Shaping a minibinder for a histidine kinase

A tyrosine, with a broad ring and a hydroxyl tip, sits amid a largely helical site flanked by charged side chains. The site belongs to a histidine kinase from Actinomycetota, possibly just one domain of it, and the binder is a 64-residue minibinder that faces it with two helices. Structures and outcomes alike are computed, not measured: each binding change reflects how a structure prediction model rates that variant's interface.

Target: MLAAGGLGAAVWTLGRRSPIPVEVDVRMDGRLPEPIEVGAYYVVAEALTNAVKHAEATSIVVDIEAADEEVRIRVEDDGVGGAEFARGSGLIGLRDRVESLGGRISLQSKRGAGTLLSVELPLSPDGAALAR

Starting binder: MSAEAAFELLLLEFIDFLKLMRERREENPDSSGSESERVFRAFMEGFLRRLRRLLEELEEEENQ

A model of the two together, with the target as the first chain:
């Protein structure tokens, strides 16, 4: 079940332009709040860049699902692993962006086991965190 | 991937971001304003950081 809104099409396009194969699954009804939609797009764009540059992966999977009060984004590759929130990786800037939206980010990236980047962004109509 | 290809991809990502913003405005003409400006600014700040990082990588290659 593909996305009904513009985020799904935009993420599909990011995947299509990737130099390595990307599978995209977007499950949501309707549009997300603007800051969250653009934030999700940014997360996927940056995560794909990191996977392509660092993973030596043969494939990447992008899952986006809007459920309950949050959107969940997962970007997983089958590469070399070993990614960290470290200077020079771009992942610190990504974490800063996610947290500025009131979200959470985690990274599972043991060497030899690929990388899973997980992001949760709130769907809250209360924009207090987003307005700041 | 070459520096030129990386830059082209980054530019295409920005163009697609602008398309996403335009599509939202067309669907919700009354939602324009300060929130959209803040969203655009935040995306631009991220884009500029990614572009700066690409430049820094080129400089590191020249020093090797």
């Amino acid at each position: 079940m593909l996305a009904a809104g513009g985020l799904g099409a935009a993420v599909w396009t990011l995947g299509r332009r990737s130099p390595i194969p990307v599978e995209v699954d977007v499950r949501m009804d309707g549009r997300l709040p603007e800051p969250i939609e653009v934030g999700a797009y940014y997360v996927v764009a940056e995560a794909l860049t990191n996977a392509v540059k660092h993973a030596e992966a043969t494939s990447i999977v992008v899952d986006i699902e809007a459920a309950d009060e949050e959107v969940r984004i997962r970007v997983e590759d089958d590469g070399v692993g070993g990614a960290e929130f470290a200077r020079g990786s771009g992942l610190i800037g990504l974490r800063d962006r996610v947290e500025s939206l009131g979200g959470r980010i985690s990274l599972q990236s043991k060497r030899g086991a690929g990388t899973l980047l997980s992001v949760e962004l709130p769907l809250s109509p209360d924009g207090a965190a987003l307005a700041r | 991937m070459s520096a030129e290809a990386a830059f082209e991809l980054l530019l295409l990502e920005f163009i697609d971001f602008l398309k996403l913003m335009r599509e939202r405005r067309e669907e919700n003409p009354d939602s324009s304003g300060s929130e959209s400006e803040r969203v655009f600014r935040a995306f631009m700040e991220g884009f500029l950081r990614r572009l700066r990082r690409l430049l820094e990588e080129l400089e590191e290659e020249e020093n090797q």

Each round mutates the binder, beginning from the best design so far, and is judged against that design.

What does Leu9Phe/Arg24Tyr/Ala42Glu do to the starting binder? It ranks worse and is set aside. On the first helix, Phe9 leans more fully against target Arg17. Tyr24 escapes the like charge of target Arg31 but gives up the arginine's salt bridge to target Glu37. On the second helix, Glu42 reaches target Arg97 only through a backbone hydrogen bond, so one charge pair goes without another replacing it.

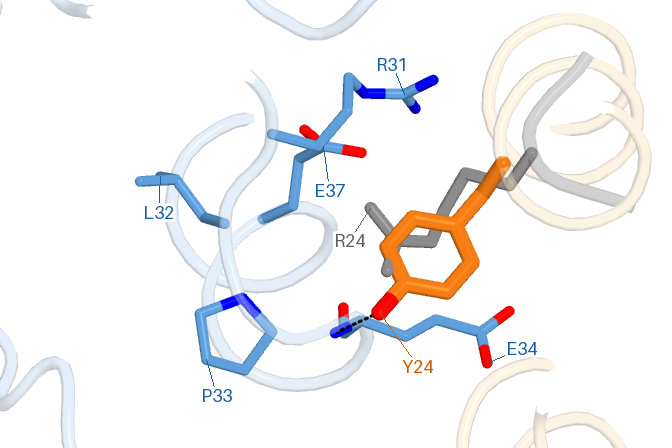
Arg24Tyr beside target Arg31, Glu34 and Glu37, with the old side chain gray, the new one orange and target residues blue. Throughout, dashed lines are the polar contacts of just the one model drawn; the text goes by what most predictions agree on, which may be fewer bonds.

How does Leu20Gln/Met21Ala/Ser36Thr fare? The predicted loss is large, and the model cannot place the binder reliably. Binder Leu20 had rested against target Gly6 and Glu37, Met21 had grazed target Glu34, and Ser36, on the second helix, had hydrogen-bonded to that same glutamate. Removing two greasy side chains may weaken the packing, though no new contacts can be read.

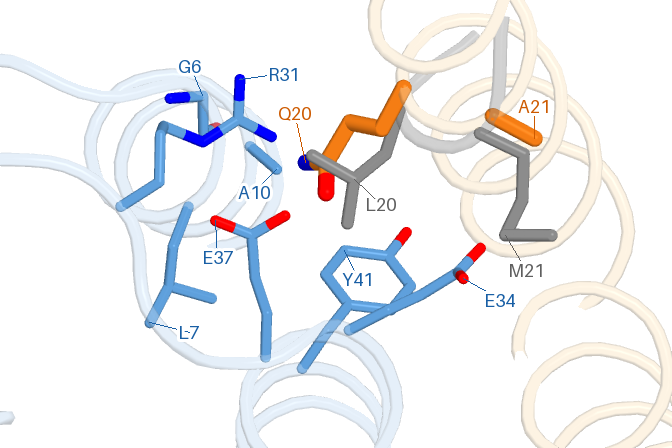
Leu20Gln/Met21Ala laid onto the earlier pose, near target Gly6, Glu34 and Glu37.

What about Leu20Arg/Met21Gln/Arg24Lys? It ranks far worse, again without a trustworthy pose. The binder's Leu20 and Met21 both turn polar, while Lys24 keeps the charge but lacks the forked tip with which arginine can bond to both target Glu37 and the Leu32 backbone. Together with the previous round, this suggests that the 20–21 pair prefers nonpolar side chains.

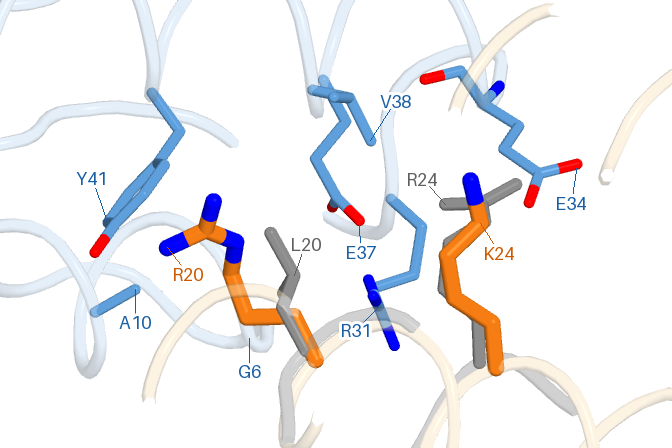
Leu20Arg/Arg24Lys laid onto the earlier pose, near target Gly6, Arg31, Glu34 and Glu37.

How is Asp16Glu/Arg24Lys/Phe43Leu received? The calculation strongly disfavors it and finds no dependable pose, so the starting binder stays. These conservative-looking swaps alter the acid paired with target Arg17, the base paired with target Glu37, and the ring lying against target Val38, Tyr41 and Tyr42. Keeping a side chain's charge or greasiness does not guarantee keeping its fit.

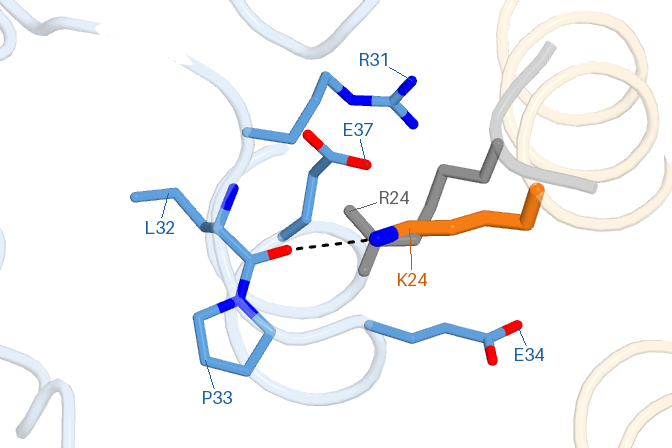
Arg24Lys near target Arg31, Leu32, Glu34 and Glu37.

What happens with Arg24Tyr/Ala42Glu/Phe43Thr? Predicted affinity rises, and this becomes the best design so far. The binder shifts on the target. Glu42 now forms a salt bridge with target Arg97, and the small Thr43 hydrogen-bonds to that arginine while still touching target Val38 and Tyr42. Tyr24 hydrogen-bonds to target Glu37, and binder Leu9 settles against target Leu48 and Val52. The first round shared two of these mutations, so the difference lies in gaining Thr43, keeping Leu9, or both.

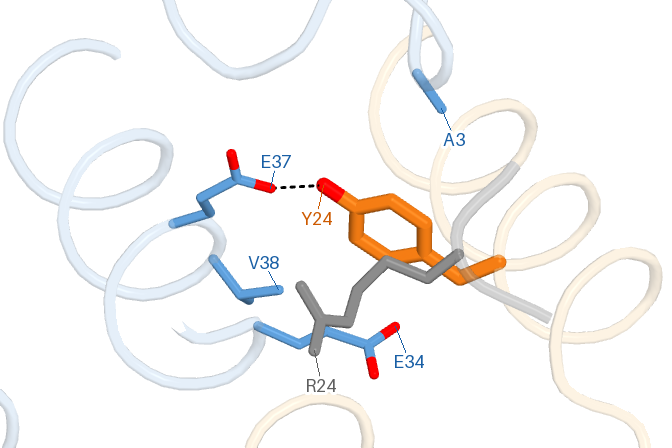
Arg24Tyr near target Ala3, Glu34 and Glu37, with the old binder laid onto the new pose.

Where does Leu9Tyr/Leu12Trp/Glu13His lead? It underperforms badly in silico and is dropped. On the first helix, Tyr9 spreads onto target Ser18, Pro19 and Thr49 and bonds to the target Leu14 backbone, while Trp12 lies against target Arg17 as leucine did. His13 loses the glutamate's hydrogen bond to target Thr49. That loss or the extra bulk may be responsible; touching more of the target is not enough.

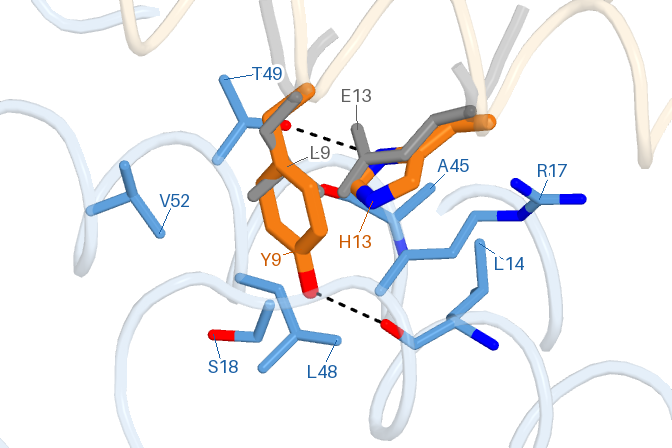
Leu9Tyr/Glu13His among target Leu14, Arg17, Leu48, Thr49 and Val52.

What comes of Leu20Met/Tyr24Arg/Gly46Ala? It is a predicted gain, and all three mutations are carried forward. Flexible Met20 keeps the contact with target Tyr41 and extends to target Ala10. Arg24 recovers its salt bridge to target Glu37, along with the awkward closeness to target Arg31. On the second helix, Ala46 sets a methyl group against target Tyr42, which glycine hardly reached. Alanine also suits a helix better, but the credit cannot be divided.

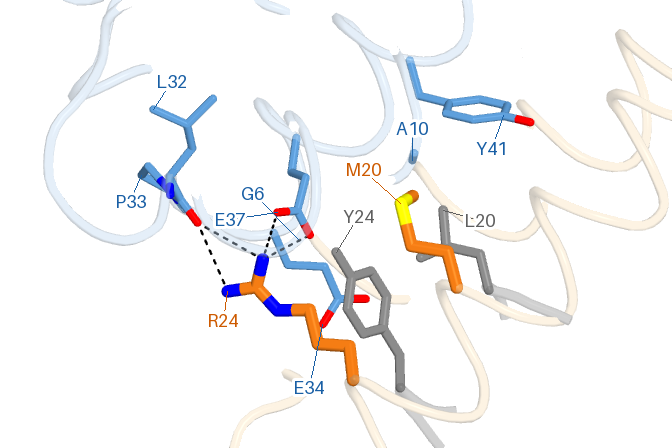
Tyr24Arg/Leu20Met near target Ala10, Leu32, Glu34, Glu37 and Tyr41.

How does Glu13Pro/Asp16Gln/Glu35Asp compare? Predicted affinity falls steeply, leaving the pose uncertain, and the variant is discarded. Binder Glu13 had lain against target Leu14 and Ala45 and bonded to target Tyr41 and Thr49; a proline here probably distorts the first helix. Neutral Gln16 cannot keep the salt bridge to target Arg17, and Asp35 shortens a side chain that touched target Pro35.

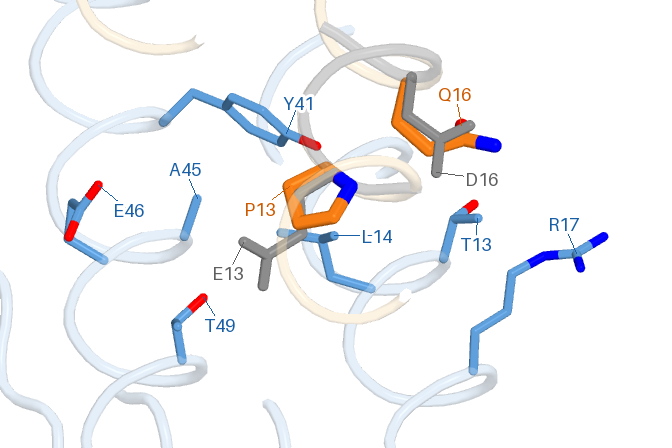
Glu13Pro/Asp16Gln near target Leu14, Arg17, Tyr41 and Thr49.

What is the effect of Ser2Ile/Ser36Asn/Leu54Ile? It too ranks far worse, with no credible placement, and is not kept. Binder Ser2 and Leu54, on different helices, had both touched target Lys53, the serine also bonding to its backbone. Binder Ser36 had sat against target Glu34 and Pro35. Branched isoleucines may fit poorly around the lysine, but the cause remains open.

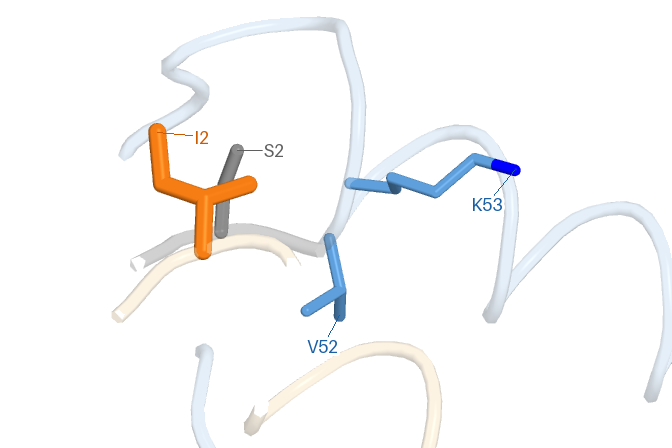
Ser2Ile beside target Val52 and Lys53.

What does Ala46Gly/Glu57Gln bring? It brings a large predicted loss and is rejected. Gly46 all but leaves target Tyr42, and Gln57 reduces a salt bridge with target Lys53 to a hydrogen bond. The pose shifts, and binder Ser2 and Ala6 lose that lysine too. The charge pair may help hold this end in place, although the loss of alanine could matter as well.

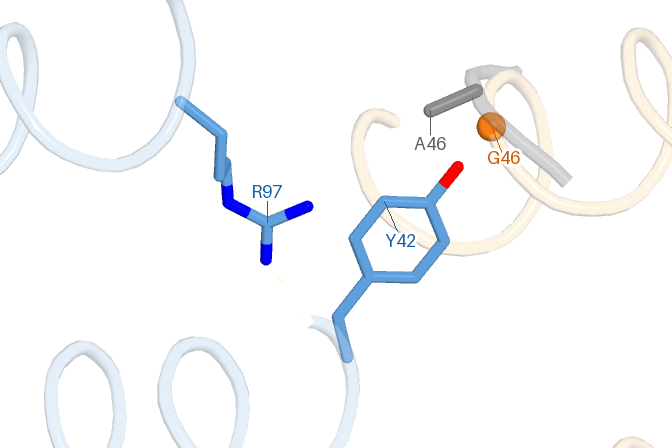
Ala46Gly near target Tyr42 and Arg97.

How does Arg38Asp/Phe47Met/Arg53Lys rank? It ranks worse, so the best design so far stands. Binder positions 38 and 53 have no lasting target contact before or after. Phe47, on the second helix, had spanned target Tyr41, Tyr42 and Ala45, whereas Met47 reaches only Tyr42. The missing ring is the likeliest cause, though binder Arg25 also loses a salt bridge to target Glu34.

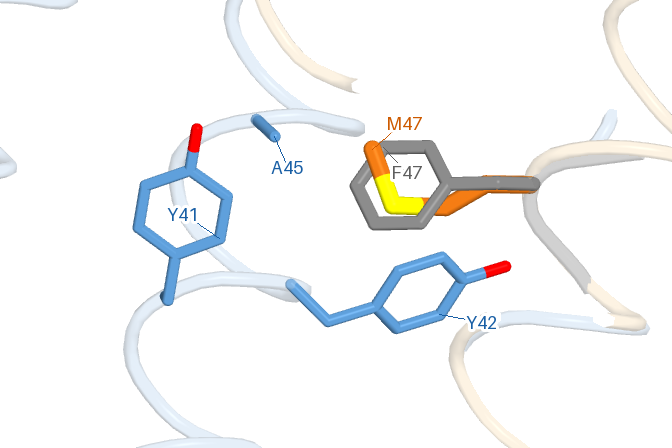
Phe47Met against target Tyr41, Tyr42 and Ala45.

What follows from Ala5Ile/Glu13Asn/Glu42Ile? The variant is heavily disfavored by the calculation and goes no further. Ile5 gains a hold on target Val52, but the shorter Asn13 lets go of target Ala45 and Thr49 and bonds to target Arg17 instead. Ile42 touches target Arg97 without pairing with its charge. The added grease apparently cannot make up for the two glutamates.

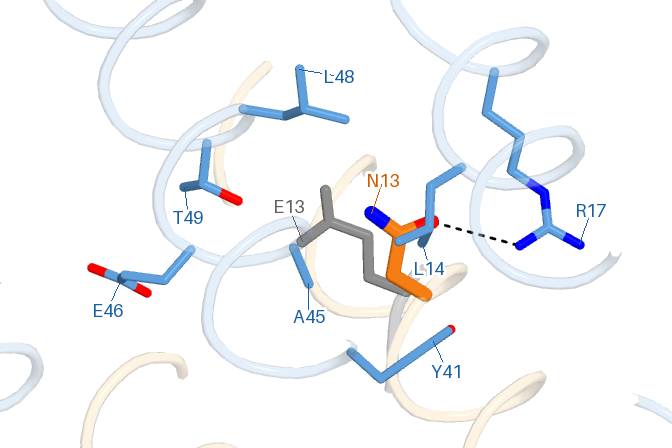
Glu13Asn among target Leu14, Arg17, Tyr41, Ala45 and Thr49.

And Arg50His/Leu54Gln? Predicted affinity falls, and neither mutation is retained. On the second helix, Arg50 had formed a salt bridge with target Glu46 and a hydrogen bond with target Asn50; the shorter, mostly neutral His50 only touches and hydrogen-bonds to Glu46. Gln54 trades nonpolar contact with target Lys53 for a hydrogen bond. Either exchange could outweigh the relief of removing a positive charge near that lysine.

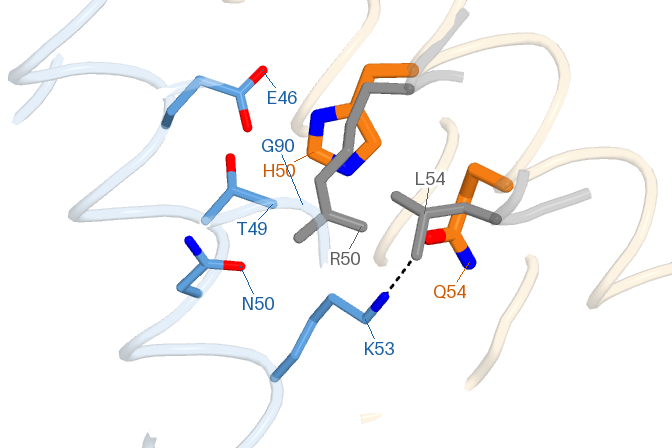
Arg50His/Leu54Gln near target Glu46, Asn50 and Lys53.

How does Ser2Pro/Arg24Tyr perform? It outperforms the best design so far in silico and takes its place. Pro2 stays against target Lys53 without serine's hydrogen bond, and proline is usually comfortable at the start of a helix. Tyr24 rests against target Glu34, giving up the salt bridge to target Glu37 but also the repulsion from target Arg31. Binder Phe40 gains contact with target Glu34 and Val38. Since arginine and tyrosine have each appeared at 24 in predicted gains, the preference there may depend on context.

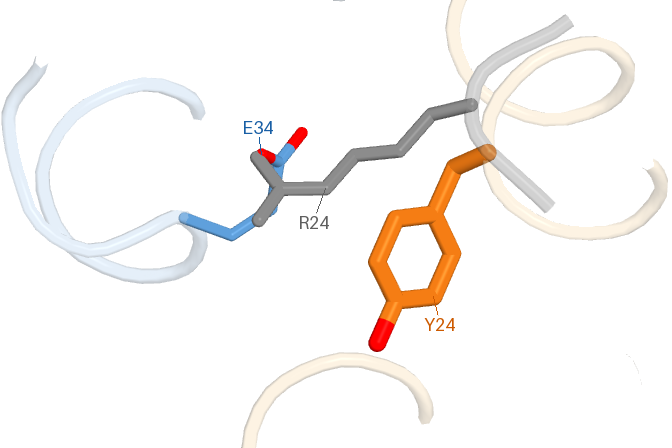
Arg24Tyr beside target Glu34, with the old binder laid onto the new pose.

What does Leu9Phe/Leu12Gly do? It ranks far worse and is left behind. Phe9 keeps leucine's partners and adds target Ser18, Pro19 and Thr49, but Gly12 nearly abandons target Arg17. Glycine may also loosen the first helix, and the ring may crowd a spot that leucine already fills.

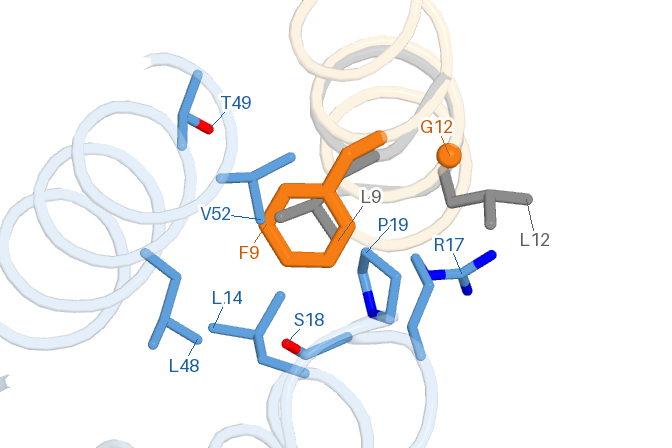
Leu9Phe/Leu12Gly near target Arg17, Ser18, Pro19, Leu48 and Val52.

What about Leu9Phe/Leu12Gly/Ser36Asp? The predicted loss is again large. Binder positions 9 and 12 behave as before. Asp36 touches target Glu34 as serine did, now bringing acid to acid, and binder Glu35 slips off target Pro35. The shared pair of mutations is enough to account for the result, so little can be said about Asp36.

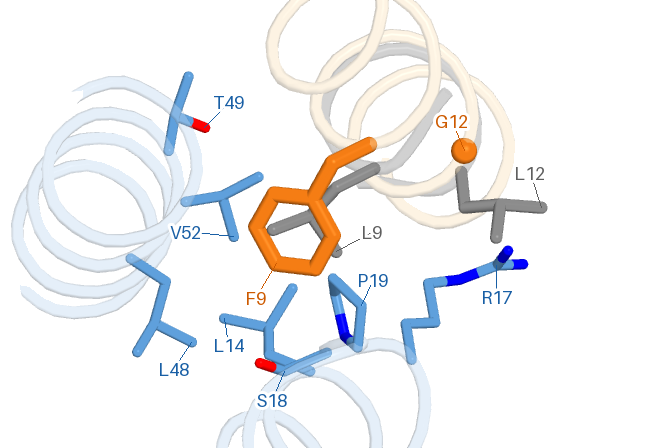
Leu9Phe/Leu12Gly, from the variant that also carries Ser36Asp, near target Arg17, Leu48, Thr49 and Val52.

The best design overall carries Ser2Pro/Leu20Met/Arg24Tyr/Ala42Glu/Phe43Thr/Gly46Ala. It ranks far better than the starting binder, and its predicted interface is confident.

Final binder: MPAEAAFELLLLEFIDFLKMMREYREENPDSSGSESERVFRETMEAFLRRLRRLLEELEEEENQ

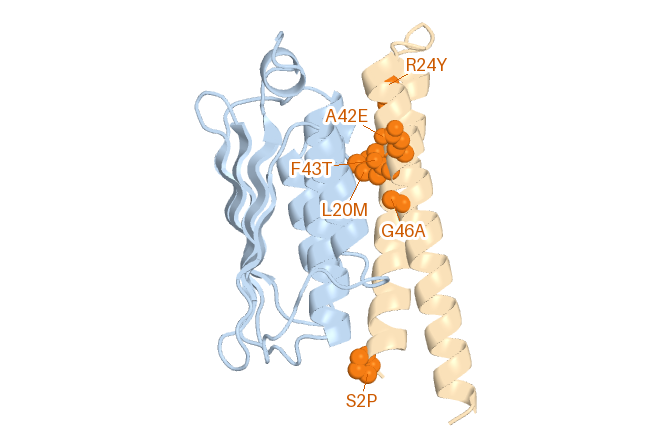
The final complex, with the target pale blue, the binder pale orange and side chains that differ from the start as orange spheres.

Although no mutation was tested alone, the predictions favor nonpolar packing around the target's Val38, Tyr41 and Tyr42: methionine at binder position 20, an aromatic ring at 47, and small threonine and alanine at 43 and 46. Around this center they favor matched charges, with binder Asp16 facing target Arg17, Glu42 facing target Arg97, Arg50 facing target Glu46, and Glu57 facing target Lys53. On the first helix they favor leucines at 9 and 12 beside target Arg17, and a glutamate at 13 long enough to reach target Thr49, with Pro2 and Tyr24 at the edges. The calculation disfavors variants that put a ring at binder position 9, polar residues at 20, lysine at 24, or glycine or proline in mid-helix, and those that neutralize the paired charges at 16, 42, 50 or 57.